Scientist: The target is an Acidobacteriota protein containing a methylated-DNA-[protein]-cysteine S-methyltransferase DNA binding domain: MKALRLPSEALAERIREAVRRVPAGFVATYGDIARAVHPRCSPRQVGWALRRAPDGLGLPWHRILAAGGRIALPGEAGLEQRMRLETEGVRFAGRRVRIEEHRYQEL

The starting antibody Fv is: VH: QVQLVQSGAEVKKPGSSVKVSCKASGGSFRRYFYSWVRQAPGQGLEWMGGIVLLLKKENYAQKFQGRVTITADESTSTAYMELSSLRSEDTAVYYCARHEFSLDDDDELDIWGQGTMVTVSS VL: DIQMTQSPSTLSASVGDRVTITCRASQSVKHLLAWYQQKPGKAPKLLIYKADNLQSGVPSRFSGSGSGTEFTLTISSLQPDDFATYYCQQLPGLTGTFGGGTKVEIK

Here is the predicted structure of the unmutated complex.
């Protein structure tokens, strides 16, 4: 098994810049962000960059979802993500965002 | 079984402040939105502001900005609303309400306290 | 703050009438609107949440419709228990403004 390839700080910042482009009421997957970043990165590197972001940055991390619109974060972090999305008018079907209605297309 | 119990009626002089408490029983306190709503005699409902501890976020109606402070104490499961620089127009019943953001698409829980009469008179 | 304009302010109706109450927001609130019933001396009671979802235990003669800026509460056949004041509120409640209310009176 190979170790996770961590993003450079420059790559992590480009990931965070891409995440900032997702406006309220819209969402993207980790894969969407990974494909939007140049040079291209992996969805796991997107996750790592978001988990390592300083709290004071105000990143809209909650707008980034797993495949199919799933909230992948456990426990209170997942509840917080859902609460933030619902206050922005994002609709759910069960535990998944209705991603066809909310997916940000201009990344 | 879940209830919001508010502090008792108060009579206040103009220029003073009032702090109304709202104690929640049952369930997690952090994940709910706690809202403060008042109603003057014969008048409609007026939203004052609210707080969600999990989000570390509070917001106030523009009308009350600068006069109202909404806080909460997790250790006692109690939300508070303090209104300063009271005037006779602030005479009203003050309600706290607890709104559960949806956990699924099925239901939304909405619970109101019994109301606290605050009378502002000279 | 979003302004919520509710009409009519007072409505006279007979048992069995179809009653329609409207609520207009000064800007889009998407689907984040609730309807409440209030009787004298009592706290408001939630009827409809997220524009068109009937709260558990509320009779099926109540329905909500609309999205964006225009919303309607309908009582399909007014019953004696329905003489009350009705309020719309923009939700989620972090910026939740109430409409001015509609008092439904016996004709």
């Amino acid at each position: 098994m190979k170790a996770l390839r961590l993003p450079s700080e420059a790559l992590a910042e480009r990931i965070r810049e891409a995440v900032r482009r997702v406006p309220a009421g819209f969402v993207a997957t980790y894969g969407d962000i990974a494909r939007a970043v140049h040079p291209r990165c992996s969805p796991r590197q997107v996750g790592w960059a978001l988990r390592r972001a300083p709290d004071g940055l105000g990143l809209p991390w909650h707008r980034i979802l797993a495949a199919g619109g799933r909230i992948a974060l456990p426990g209170e972090a997942g509840l917080e993500q859902r609460m933030r999305l619902e206050t922005e008018g994002v609709r759910f079907a069960g535990r998944r965002v209705r991603i066809e209605e909310h997916r940000y297309q201009e990344l | 079984q879940v209830q919001l119990v508010q502090s008792g009626a108060e009579v206040k002089k103009p220029g003073s402040s009032v702090k109304v408490s709202c104690k929640a029983s049952g369930g997690s306190f952090r994940r709910y939105f706690y809202s403060w709503v008042r109603q003057a005699p014969g008048q409609g409902l007026e939203w004052m502001g609210g707080i969600v501890l999990l989000l570390k976020k509070e917001n106030y109606a523009q009308k009350f900005q600068g006069r109202v402070t909404i806080t909460a104490d997790e250790s006692t499961s109690t939300a508070y609303m303090e209104l300063s620089s009271l005037r006779s127009e602030d005479t009203a019943v003050y309600y706290c309400a607890r709104h559960e953001f949806s956990l699924d698409d099925d239901d939304e829980l909405d619970i109101w306290g019994q109301g606290t009469m605050v009378t502002v008179s000279s | 703050d979003i302004q919520m304009t509710q009409s009519p302010s007072t409505l006279s109706a007979s048992v069995g009438d179809r009653v329609t109450i409207t609520c207009r927001a000064s800007q889009s609130v998407k689907h984040l609107l609730a309807w409440y019933q209030q009787k004298p001396g009592k706290a408001p009671k939630l009827l409809i949440y997220k524009a068109d979802n009937l709260q558990s235990g509320v009779p099926s003669r109540f329905s909500g419709s609309g999205s964006g800026t225009e919303f309607t509460l309908t009582i399909s056949s007014l019953q004696p228990d329905d003489f009350a004041t009705y309020y719309c509120q923009q939700l989620p409640g972090l910026t939740g403004t109430f409409g001015g209310g509609t008092k439904v009176e016996i004709k």

Where does it sit?

Colleague: On the target's helical stretch from E76 to E88, which mixes charged side chains with greasy L79 and M83, and on the loop that follows. H: and L: mark the antibody's heavy and light chains, each numbered sequentially; unprefixed residues are the target's. Every structure and outcome here is a computed estimate, not a measurement.

Scientist: What is the expected affinity change for the first trial, L:K50->W?

Colleague: A decrease. This CDR-L2 lysine forms a salt bridge with E86, which neutral, bulky tryptophan cannot do. The variant has no reliable placement, so the lost charge pairing is only a likely cause.

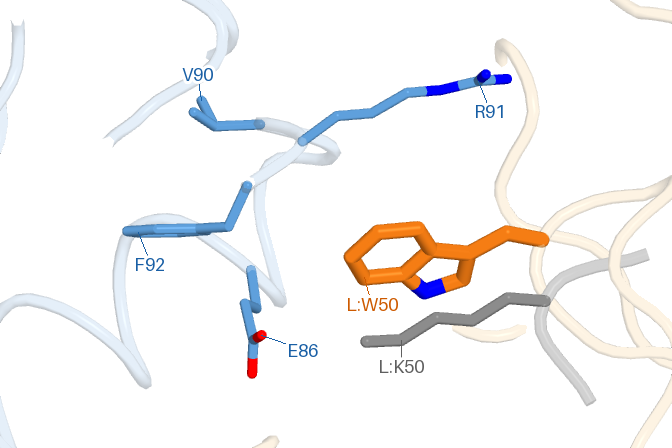
L:K50->W near target E86 and R91, with the old side chain gray, the new one orange and target residues blue. In every panel, a dashed line is a polar contact in that particular model; the text follows the consensus of the predictions, so the two can differ.

Scientist: True or false: H:R31->W makes it a weaker binder.

Colleague: True, it is predicted to weaken. The CDR-H1 arginine rests against L79, and with tryptophan the docking becomes uncertain. A flexible, positive side chain may suit a spot flanked by E76 and E80 better than a rigid ring.

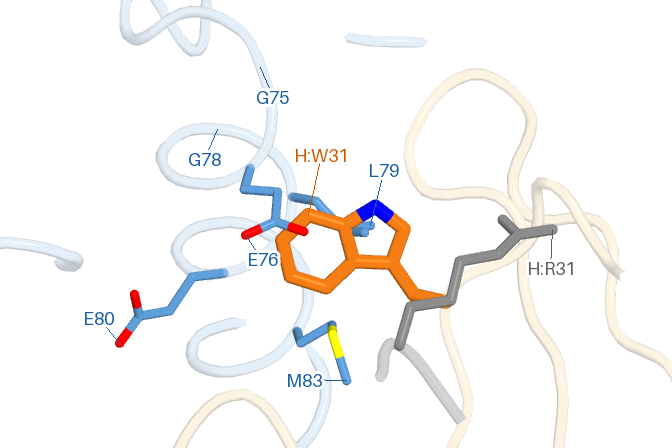
H:R31->W laid onto the earlier pose, near target E76, L79 and E80.

Scientist: Is the L:L32->Y variant a stronger binder?

Colleague: No, it is modelled as weaker. This CDR-L1 leucine lies against G89, essentially on the target's backbone. Tyrosine may be too long to fit there, though no dependable structure emerges to show it.

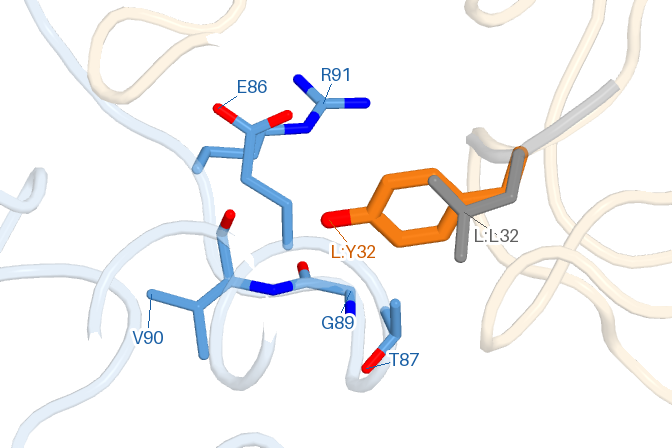
L:L32->Y laid onto the earlier pose, near target T87 and G89.

Scientist: How do H:L55->Q and H:F101->L together change binding?

Colleague: They erode it, by prediction. H:L55 in CDR-H2 covers E80, M83 and R84, while H:F101 in CDR-H3 meets M83 and T87. The new arrangement is unresolved. A polar glutamine and a smaller leucine could both loosen the grip on M83, but this trial cannot separate them.

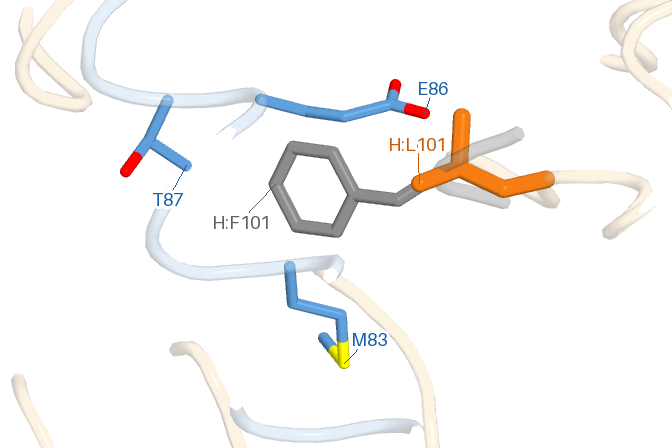
H:F101->L laid onto the earlier pose, near target M83, E86 and T87.

Scientist: Which direction does binding move with H:R30->Y plus H:L54->Q?

Colleague: Downward, in the prediction. H:R30 in CDR-H1 makes a salt bridge with E76, and H:L54 in CDR-H2 nestles among E76, L79, E80 and M83. The pair gives up both a charge and a hydrophobic side chain, and does not dock convincingly. Either mutation could be responsible.

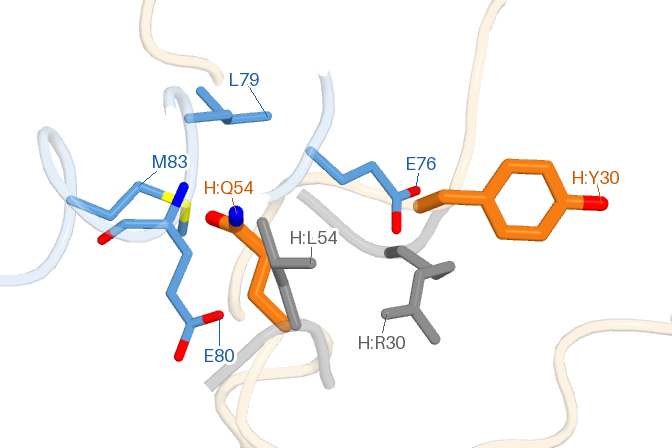
H:R30->Y and H:L54->Q laid onto the earlier pose, near target E76, L79, E80 and M83.

Scientist: Relative to the working design, is H:L54->N tighter or looser?

Colleague: Looser, as modelled, with no trustworthy placement. Asparagine is close to leucine in size but polar, so it probably makes a poor partner for L79 and M83.

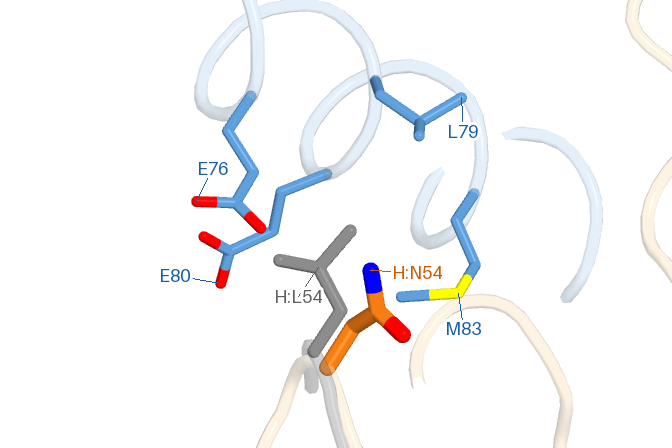
H:L54->N among target E76, L79, E80 and M83.

Scientist: What affinity change is expected for H:L54->T?

Colleague: A decrease, again without a settled structure. Threonine is shorter and carries a hydroxyl. Every replacement tried here is more polar than leucine, which suggests that this patch wants a hydrophobic cover. The starting sequence remains the working design.

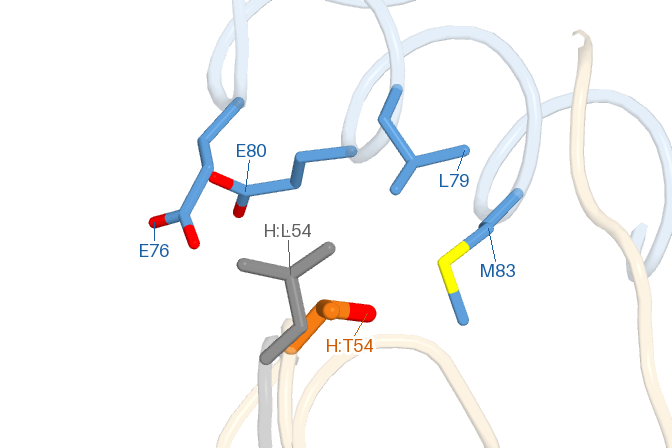
H:L54->T laid onto the earlier pose, near target L79 and M83.

Scientist: True or false: H:D105->S weakens binding.

Colleague: False, it is predicted to strengthen it. The CDR-H3 aspartate has no consistent partner, whereas the serine's backbone hydrogen-bonds to R82. Nearby, H:L103 gains contact with R95, and H:D106 with F92. Removing a charge from this very acidic loop may let it settle closer to the target. The mutation joins the working design.

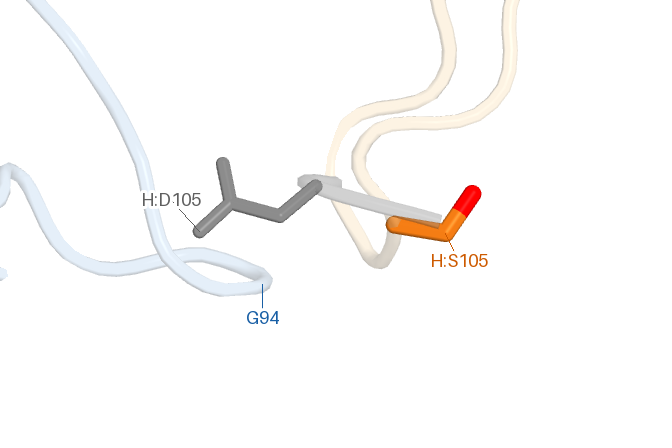
H:D105->S near target G94, with the old binder laid onto the new pose.

Scientist: Is L:H31->Y a stronger binder?

Colleague: No, it is computed to be far weaker. The CDR-L1 histidine sits against G89 and R91, and the tyrosine variant finds no clear position. The larger ring may crowd that loop, but the contacts alone don't explain so large a drop.

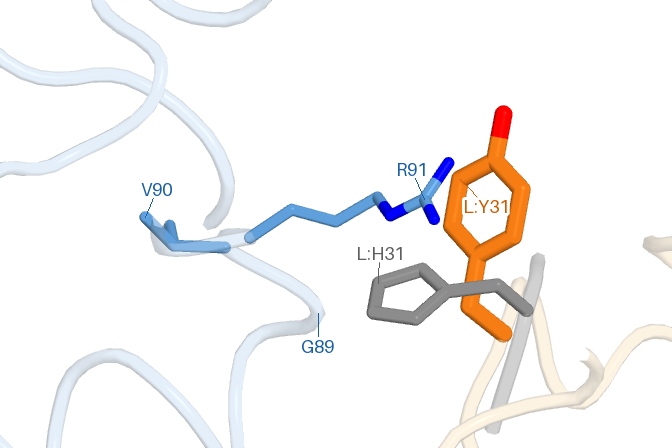
L:H31->Y beside target G89, V90 and R91.

Scientist: How does H:F101->L alone change binding?

Colleague: It erodes predicted binding. The phenylalanine now touches M83 and E86, and leucine keeps both, while H:E108 even loses an unfavorable approach to E86. The contacts don't account for the decline; perhaps leucine fills the space less well in this design.

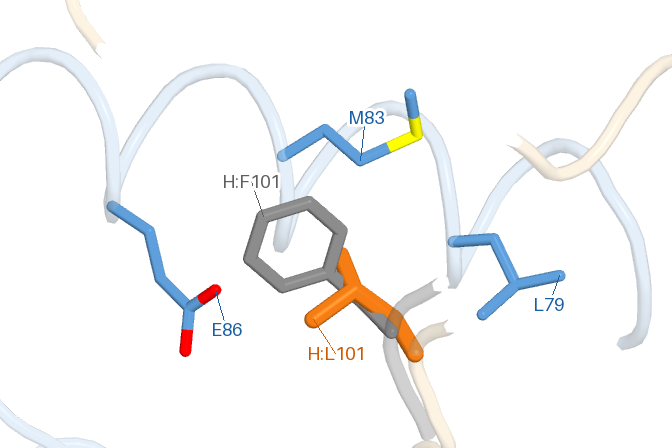
H:F101->L near target L79, M83 and E86.

Scientist: Which way does binding move with L:P92->L?

Colleague: Upward, as predicted. The CDR-L3 proline only grazes E86 and T87, whereas leucine lies against E88. L:L32 also reaches T87, and L:K50 is no longer close to the like-charged R82, although H:L103 lets go of R95. Leucine's reach and freer backbone plausibly seat the light chain better. This mutation is carried forward too.

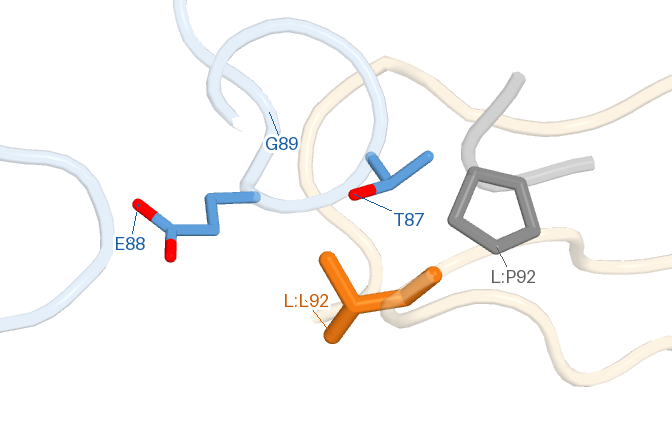
L:P92->L beside target T87, E88 and G89.

Scientist: Against the working design, is L:L92->H with L:G93->Q tighter or looser?

Colleague: Looser, by prediction. Histidine merely brushes T87 and E88, where leucine was snug against E88. Next door in CDR-L3, glutamine retains glycine's backbone-to-backbone hydrogen bond with T87. The reduced packing is a plausible cause, but neither mutation is tested alone.

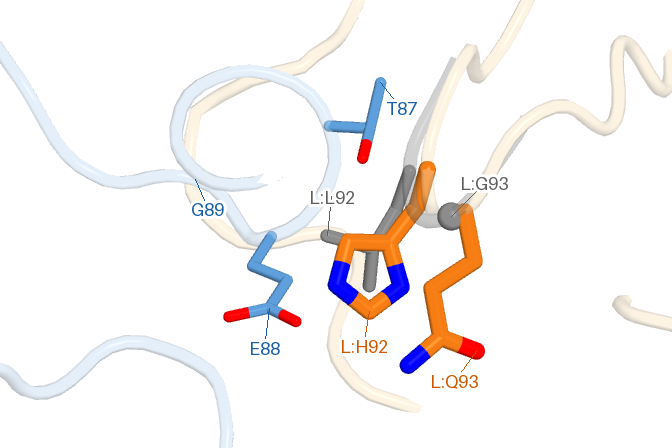
L:L92->H and L:G93->Q beside target T87, E88 and G89.

Scientist: What is the expected affinity change for H:D106->E?

Colleague: None to speak of. In the working design, this CDR-H3 aspartate pairs with R82 but also sits near the like-charged E86. Glutamate holds no lasting contact, and H:L103 loses a backbone hydrogen bond to R82. However, H:D104 takes up a salt bridge with R82 and H:F101 gains T87, so the changes seem to cancel. The aspartate stays.

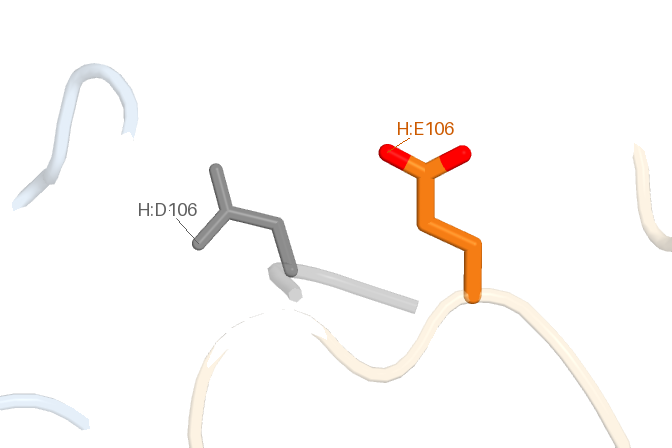
H:D106->E, with the old binder laid onto the new pose and no target residue close enough to draw.

Scientist: True or false: H:F101->L with L:G93->N makes a weaker binder.

Colleague: False, it is modelled as stronger. H:L101 contacts M83 and T87, where phenylalanine met M83 and E86, and L:N93 preserves the backbone bond to T87. Elsewhere, H:V52 leaves M83, H:L103 loses its bond to R82, and H:D104 loses a salt bridge with R95, so the contacts offer no clear explanation. Since H:F101->L alone fared worse earlier, the gain may depend on L:N93 or on L:L92, added since. Both mutations enter the working design.

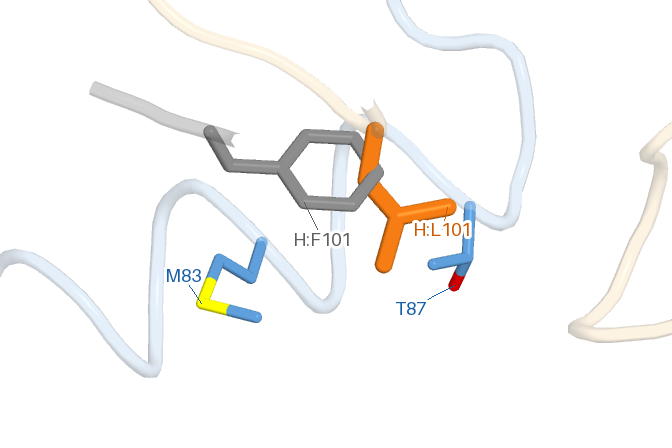
H:F101->L near target M83 and T87, with the old binder laid onto the new pose.

Scientist: Is the H:H99->Q variant a stronger binder?

Colleague: No, it is expected to bind about as well. Neither side chain at this CDR-H3 position engages the target consistently, which probably explains the indifference. The histidine stays.

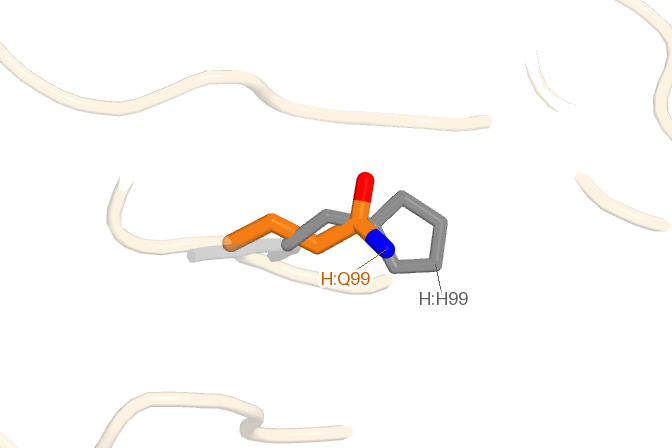
H:H99->Q, with no target residue close enough to draw.

Scientist: How do H:L55->A and L:N93->I change binding?

Colleague: They erode it severely, in the prediction, leaving no credible docking. H:L55 covers E80, M83 and R84 and hydrogen-bonds to R84 through its backbone; alanine would shed most of that packing. Branched isoleucine might also disturb the backbone bond from L:N93 to T87. Their shares of the loss are unknown.

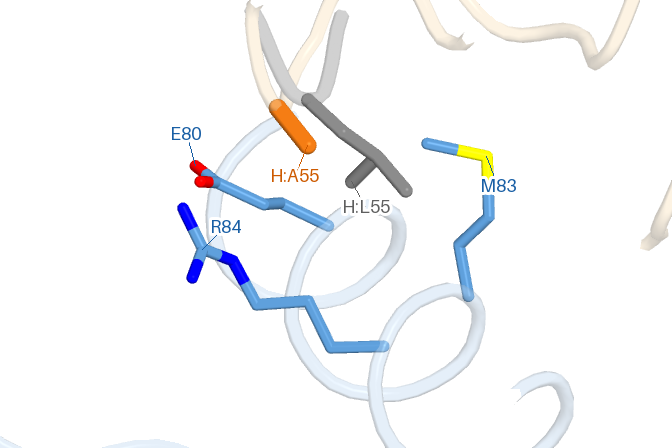
H:L55->A near target E80, M83 and R84.

Scientist: Which design is best overall?

Colleague: The one carrying H:D105->S, H:F101->L, L:P92->L and L:G93->N. Its predicted binding is far better than the start's, with moderate confidence in the interface. Its sequence is: VH: QVQLVQSGAEVKKPGSSVKVSCKASGGSFRRYFYSWVRQAPGQGLEWMGGIVLLLKKENYAQKFQGRVTITADESTSTAYMELSSLRSEDTAVYYCARHELSLDSDDELDIWGQGTMVTVSS VL: DIQMTQSPSTLSASVGDRVTITCRASQSVKHLLAWYQQKPGKAPKLLIYKADNLQSGVPSRFSGSGSGTEFTLTISSLQPDDFATYYCQQLLNLTGTFGGGTKVEIK

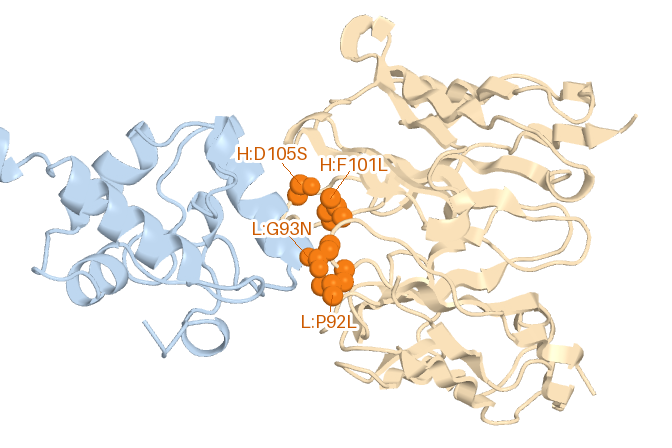
The final complex, with the target pale blue, the binder pale orange and side chains that differ from the start as orange spheres.

Scientist: So what does this target want from a binder?

Colleague: The predictions favor hydrophobic cover around L79 and M83: leucine at H:54 and probably H:55, with leucine or phenylalanine at H:101 depending on context. Around that, they favor complementary charges, with L:K50 facing E86, H:R30 facing E76 and an aspartate in CDR-H3 facing R82, though H:R30 is only changed in a pair. CDR-H3 does better with serine than with an unpaired aspartate at H:105. At the helix's end, they favor leucine at L:92 against E88 and a backbone hydrogen bond from L:93 to T87, with L:H31 and L:L32 kept against G89. They disfavor polar residues at H:54 and large aromatic replacements at H:31, L:31, L:32 and L:50.